Sequence changes in a minibinder directed at the bacterial endoribonuclease YbeY

Target sequence: MSNTCVINYSVPVSLNFDTELFVNYLCTSLTITNSFFEFTFVSVPAICDMHRVQLNDASETDIITFNLTEAPLSTLSGLIGDIYICPDIANHHARELNHSLDIEIQTLITHGILHILGYDDQNVADKKLMFAKQDHLVANYQ

Starting binder sequence: MREITVEKELSIPNPDPIEAYREGKARAEREFEEEARRLGLRIVVFIPPDSLKKVVVDGEPHVVLTFDNLMVEPR

Here is the predicted structure of the unmutated complex.
Amino acid sequence: MSNTCVINYSVPVSLNFDTELFVNYLCTSLTITNSFFEFTFVSVPAICDMHRVQLNDASETDIITFNLTEAPLSTLSGLIGDIYICPDIANHHARELNHSLDIEIQTLITHGILHILGYDDQNVADKKLMFAKQDHLVANYQ
Amino acid sequence: MREITVEKELSIPNPDPIEAYREGKARAEREFEEEARRLGLRIVVFIPPDSLKKVVVDGEPHVVLTFDNLMVEPR
């Protein structure tokens, strides 16, 4: 049993942290022992096109998460996630929130993995729990 | 860039869903690269399936992966 992380670059991104090490930290902190997570950094046009195809919504988004884990056993054996992040949109949001691109990308990676674990951000109460978990995990890595 | 529909289904005889996904994806990438090359295209984004489906074929576990779309552009 092991965790595997693959990082793909369809666009360049300059980060001052090791993305693979951060994902390993998340897996340890979340007690994930058998997973395959793939992250792909993509352009604004690409993520907008994916958003339109996936959700029938052409608006901008900074992350799209595909949970490929077989339901209903998503948390029991073998998590599979394919996550797409747009660093240009993330950078825009990081500037609006007054934190670094590093922090924003770490937050998005955490967000994607928590969604695969079954966290939900659709209602106010669930969103509050998820964001508290995200903030805690990112802060502890610093 | 543009989206094209490819509609490829792969059935992998492997009970481990992570190994089946990695095997199936590698196979799909090779096949899609060959097809894209024939059409004068290159693949920019490989859109994954919605989920994995476990089935039993002749008493053996299989994982089925379905790929519908690619994001491509001219070479």

None of these binders was made or assayed, and all structures and binding effects are computed predictions.

Step 1. With binder glutamate 3 changed to glutamine and serine 51 to glycine, predicted recognition of the target continued essentially unaltered. In the first strand, Gln3 lay against target Val53 as the glutamate had, while loop position 51 still only grazed target Leu68. Binder Lys54 lost a hydrogen bond to the backbone of target Glu70. The starting design remained the reference.

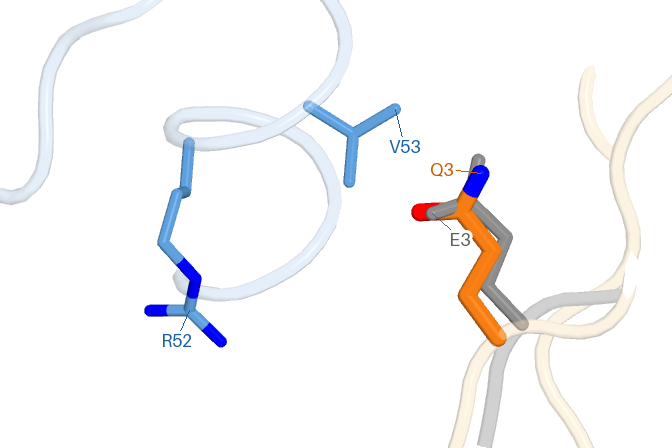
Glutamate 3 to glutamine beside target Arg52 and Val53, with the old side chain gray, the new one orange and target residues blue. These views use one predicted model apiece and draw its polar contacts as dashes; a bond that most other predictions lack is treated as absent in the text.

Step 2. Under isoleucine 18 to leucine, tyrosine 21 to asparagine, lysine 25 to isoleucine and lysine 54 to glutamine, predicted binding was severely impaired. No reliable complex emerged. In the reference, the binder's helical Ile18 and Tyr21 had covered target Phe36 and Ile80, while its Lys25 and Lys54 formed salt bridges with target Glu38 and Glu70, respectively. Packing and charge were disturbed together, so their effects could not be separated.

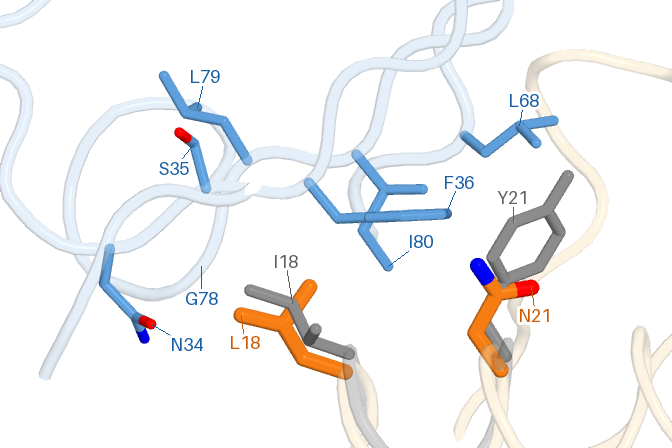
Isoleucine 18 to leucine and tyrosine 21 to asparagine, overlaid on the earlier pose near target Phe36, Leu68 and Ile80.

Step 3. Serine 51 to isoleucine made no appreciable difference to modelled complex formation, and the reference stood. The serine had merely brushed target Leu68, and the isoleucine found no lasting partner, suggesting that this loop position had little to gain from hydrophobic bulk.

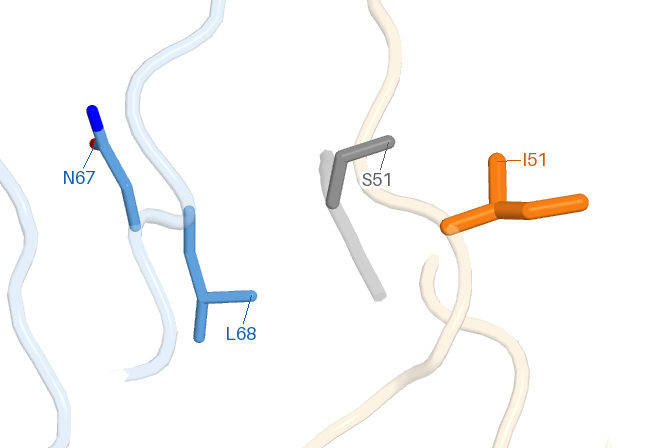
Serine 51 to isoleucine near target Asn67 and Leu68.

Step 4. Versus the reference, the tyrosine 21 to asparagine variant was predicted to be a far weaker binder. It could not be placed reliably on the target. The tyrosine ring had rested on target Phe36, Leu68 and Ile80, a hydrophobic patch that a short, polar amide would probably cover poorly. This change alone could have accounted for the loss in step 2.

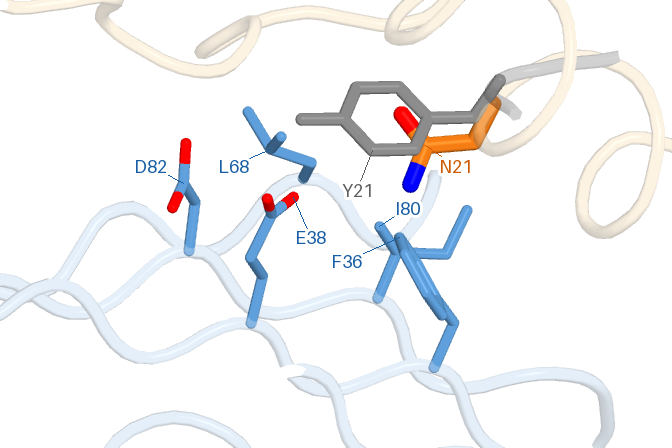
Tyrosine 21 to asparagine, overlaid on the earlier pose near target Phe36, Leu68 and Ile80.

Step 5. Glutamate 3 to leucine, tyrosine 21 to leucine, arginine 22 to glutamine and proline 49 to leucine made for a worse predicted binder. Its placement was uncertain. Binder Tyr21 and Arg22 had both leaned on target Phe36, Glu3 had met target Val53, and Pro49 had skimmed target Leu68. Leucine may have been an inadequate substitute for the aromatic ring, although no change was isolated.

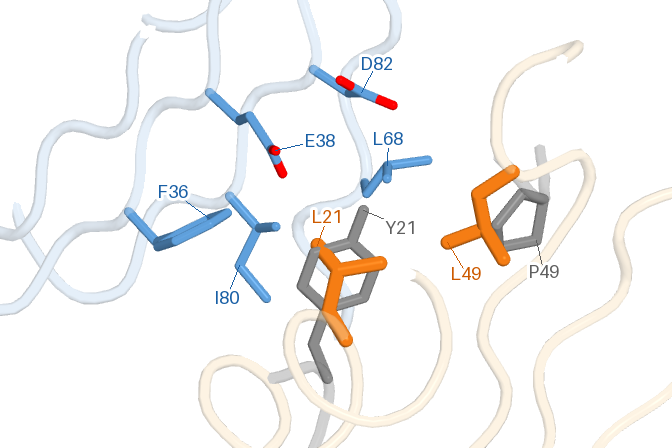
Tyrosine 21 to leucine and proline 49 to leucine, with target Phe36, Leu68 and Ile80.

Step 6. The predicted effect of proline 49 to leucine with serine 51 to asparagine was roughly neutral. Both loop positions had lightly touched target Leu68. Leu49 now had no steady partner, but Asn51 hydrogen-bonded to the backbone of target Thr69. New packing, including binder Ile47 on target Phe66, apparently offset losses such as binder Glu3 on target Val53. The reference was retained.

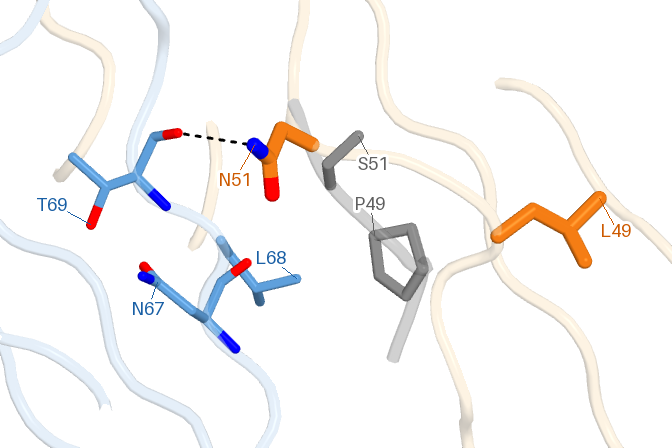
Serine 51 to asparagine and proline 49 to leucine beside target Asn67, Leu68 and Thr69.

Step 7. When proline 48 was changed to glutamine and leucine 52 to isoleucine, predicted recognition deteriorated sharply. The model gave no dependable arrangement. Binder Pro48 had nestled against target Phe66, Asp82 and Tyr84, whereas Leu52 had only marginal contacts. Replacing a rigid, nonpolar ring with a flexible amide was the likelier cause, though the second change could also have distorted the loop.

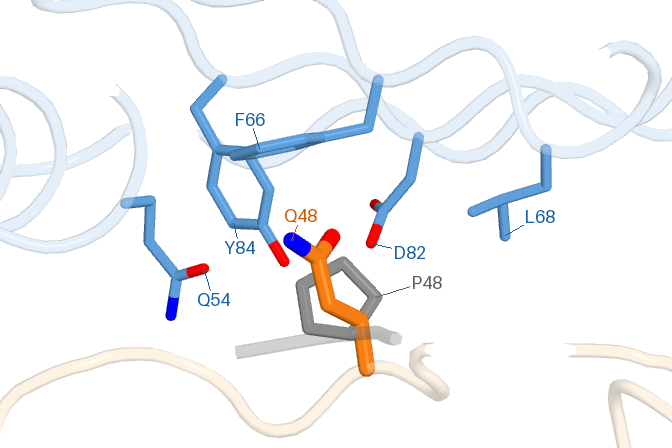
Proline 48 to glutamine among target Phe66, Asp82 and Tyr84.

Step 8. Predicted binding under leucine 52 to arginine was impaired, and the binder's position became uncertain. The leucine had grazed target Leu68, Glu70 and Ile80. Despite the nearby glutamate, a long, charged side chain may have fitted badly beside two hydrophobic residues, or the leucine may have supported the binder's own loop.

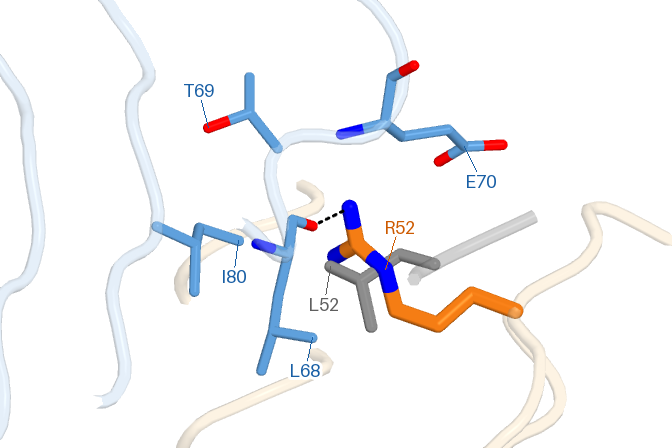
Leucine 52 to arginine near target Leu68, Glu70 and Ile80.

Step 9. Lysine 25 to glutamine brought a large predicted loss in complex formation. No convincing complex remained. From the binder's helix, the lysine had formed a salt bridge with Glu38 on a target strand. Glutamine is polar but uncharged, so the result suggested that this site needed a positive charge.

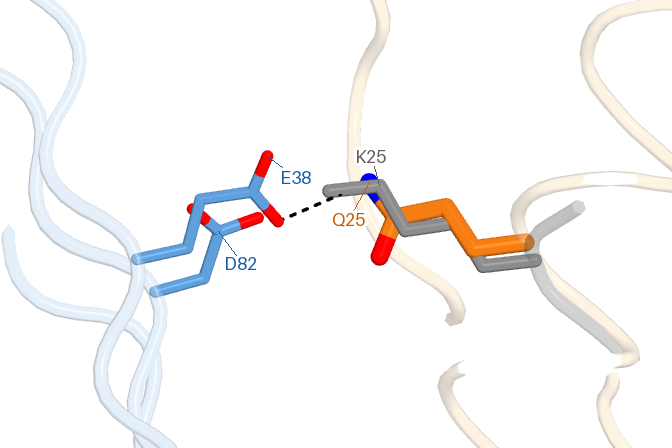
Lysine 25 to glutamine opposite target Glu38 and Asp82.

Step 10. The variant carrying lysine 25 to alanine, proline 49 to tyrosine, aspartate 50 to methionine and serine 51 to methionine was expected to bind far more weakly than the reference. It had no trustworthy placement. The three loop residues had only skirted target Leu68, but alanine removed the charge facing target Glu38. Given step 9, that could have sufficed, leaving the effect of the bulkier loop unknown.

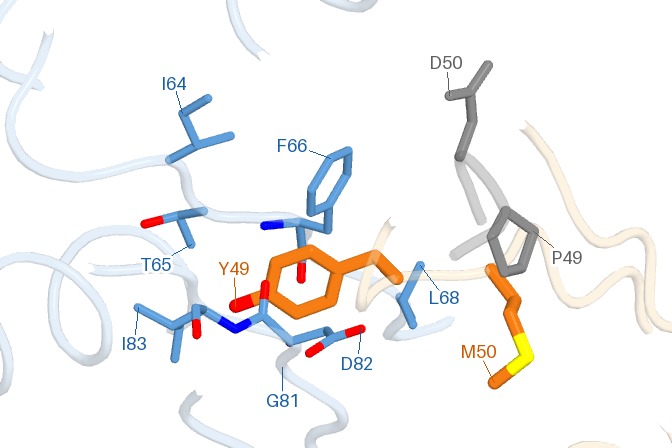
Proline 49 to tyrosine and aspartate 50 to methionine, overlaid on the earlier pose near target Phe66, Leu68 and Asp82.

Step 11. Proline 48 to leucine with aspartate 50 to arginine made for a better predicted binder, which became the reference. The binder shifted on the target. Leu48 kept the proline's contact with target Phe66 but exchanged Asp82 and Tyr84 for Met50 and Val53 on the target helix, a good chemical match for leucine. Binder Arg50, like the aspartate, made only glancing contacts. Binder Phe46 traded a hydrogen bond to the backbone of target Tyr84 for packing on target Ser10, Val42 and Tyr84. Neither change could be credited alone.

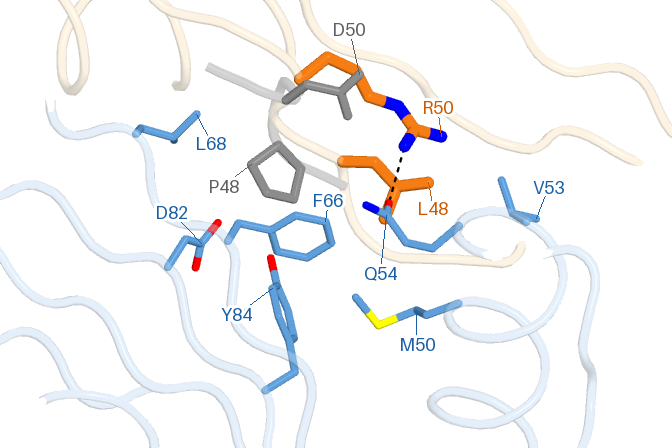
Proline 48 to leucine and aspartate 50 to arginine, with target Met50, Val53, Gln54 and Phe66.

Step 12. For proline 17 to isoleucine, lysine 25 to arginine, proline 49 to tryptophan and lysine 54 to alanine, the prediction was an impairment. The binder moved again. In the new reference, its Lys25 had bridged both target Glu38 and Asp82, but Arg25 reached only Glu38. Pro49 had packed against target Phe66, Leu68 and Asp82, of which Trp49 kept only Phe66. Ala54 lost hold of target Glu70, and Ile17 stayed peripheral. Binder Tyr21 also lost a hydrogen bond to target Asp82, so neglect of that aspartate may have contributed.

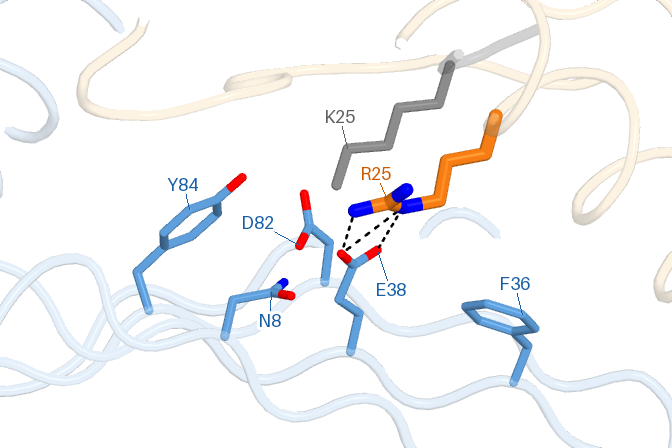
Lysine 25 to arginine near target Glu38, Asp82 and Tyr84.

Step 13. Once isoleucine 18 and arginine 50 were both changed to methionine, predicted recognition deteriorated greatly. The complex could not be modelled with confidence. Binder Ile18 had sat against target Ser35, Phe36 and Ile80, while Arg50 lay at the margin. A compact, branched side chain may have suited that patch better than flexible methionine, but the changes were not separated.

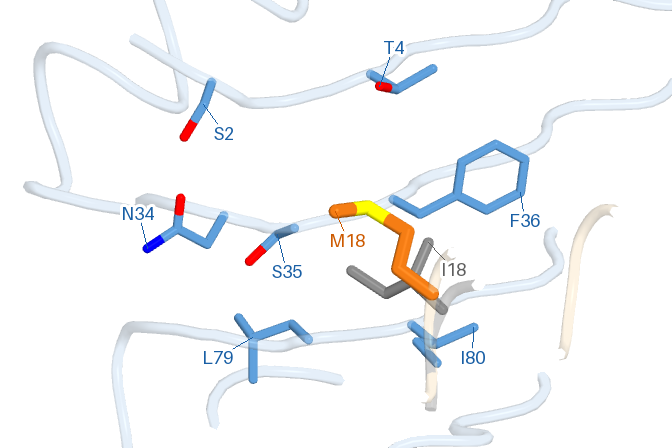
Isoleucine 18 to methionine beside target Ser35, Phe36 and Ile80.

Step 14. Predicted binding under proline 49 to alanine was impaired. Alanine retained target Leu68 but lost Phe66 and Asp82, and neighbouring binder Leu48 came away from target Val53. The proline ring probably supplied both surface and loop rigidity. Its replacement had been tolerated in step 6, but that was before the shift brought it into closer contact.

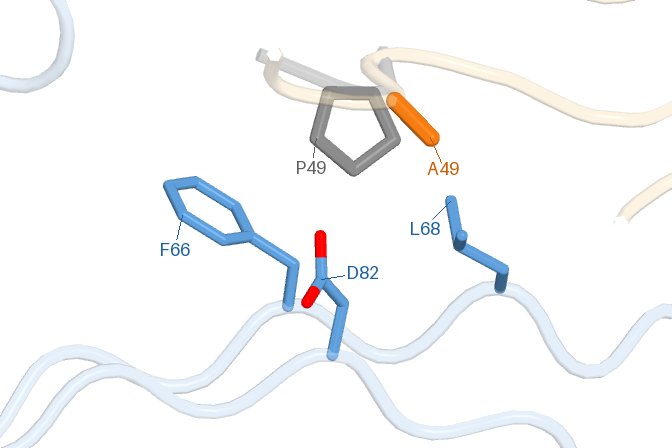
Proline 49 to alanine near target Phe66, Leu68 and Asp82.

Step 15. Glutamate 3 to glycine with arginine 50 to methionine produced a predicted loss in complex formation. Glycine abolished the salt bridge that binder Glu3 had by then formed with target Arg52. The methionine grazed only target Leu68, no longer Val53 or Gln54, and binder Tyr21 lost its hydrogen bond to target Asp82. Either change could have been responsible. The milder loss than in step 13, which shared this methionine, cast further suspicion on Met18 there.

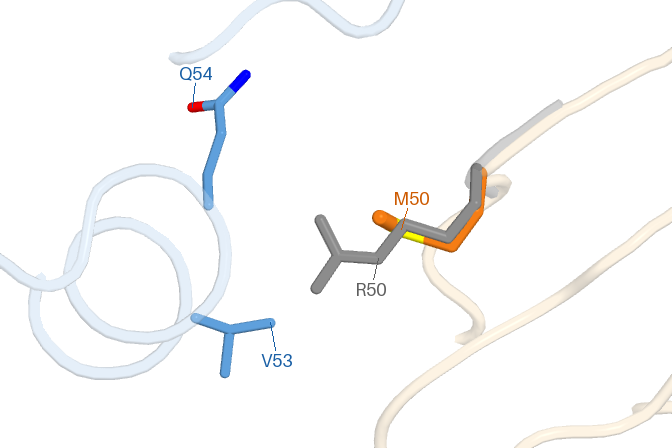
Arginine 50 to methionine near target Val53 and Gln54.

Step 16. Versus the reference, the glutamate 9 to arginine variant was predicted to be the stronger binder, and it was carried forward. Neither side chain at this first-strand position touched the target steadily. Elsewhere, binder Tyr21 gained packing on target Asp82, and binder Lys25 a hydrogen bond to target Tyr84. The contacts did not explain how the distant change acted.

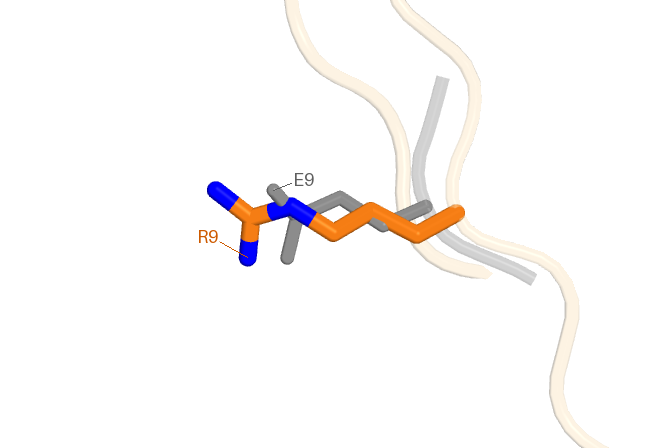
Glutamate 9 to arginine, with no target residue close enough to be drawn.

Step 17. Isoleucine 43 to glutamine, leucine 48 to proline, aspartate 68 to arginine and proline 74 to alanine made for a better predicted binder, and all were kept. Pro48 returned to target Phe66, Asp82 and Tyr84, while binder Ile47 took up packing on target Val53 and Phe66. In the fourth strand, Arg68 hydrogen-bonded to target Gln54, which the shorter aspartate had not engaged, and binder Arg50 bonded to the same residue's backbone. Positions 43 and 74 remained without steady contacts. Binder Pro49 lost target Phe66 and Asp82, and binder Lys54 its bond to the backbone of target Glu70. The gain belonged to the set as a whole.

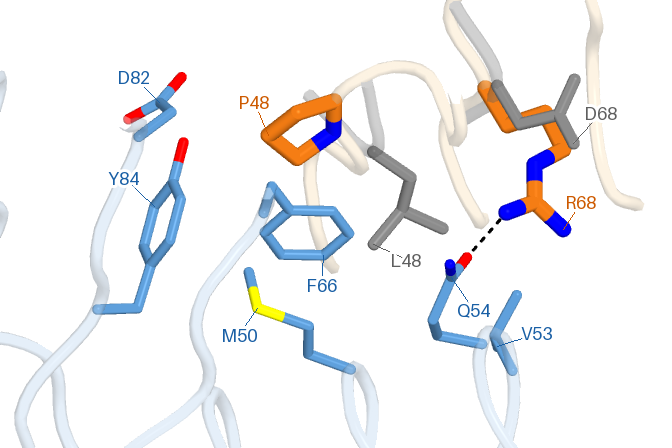
Leucine 48 to proline and aspartate 68 to arginine, with target Gln54, Phe66, Asp82 and Tyr84.

The design from step 17 was the best overall, with a confidently modelled interface and far better predicted binding than the starting design.

Final binder sequence: MREITVEKRLSIPNPDPIEAYREGKARAEREFEEEARRLGLRQVVFIPPRSLKKVVVDGEPHVVLTFRNLMVEAR

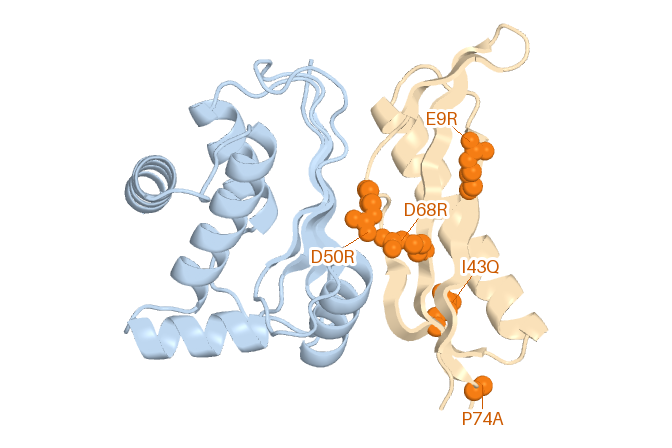
The final complex, with the target pale blue, the binder pale orange and side chains that differ from the start as orange spheres.

The predictions favored a binder helix that covered the target's hydrophobic patch and met the acidic residues beside it. Binder Tyr21 packed on target Phe36, Leu68 and Ile80 and hydrogen-bonded to Asp82, while binder Lys25 paired with target Glu38 and Asp82. These had the clearest support, since a neutral amide at either position alone caused a large predicted loss. Branched, hydrophobic Ile18 completed the cover, though it was never varied alone.

Around target Met50, Val53 and Phe66, the predictions favored nonpolar side chains: binder Val45 and Ile47, with proline or leucine at 48 and proline at 49. The target helix also offered polar partners, Arg52 for binder Glu3 and Gln54 for binder Arg50 and Arg68, although the evidence came from combined changes. Binder Arg9 was preferred without direct contact, and position 51 accepted varied residues. The changes to avoid were a small polar residue at 21, loss of the positive charge at 25, arginine at 52 and, once the loop lay close against the target, alanine at 49.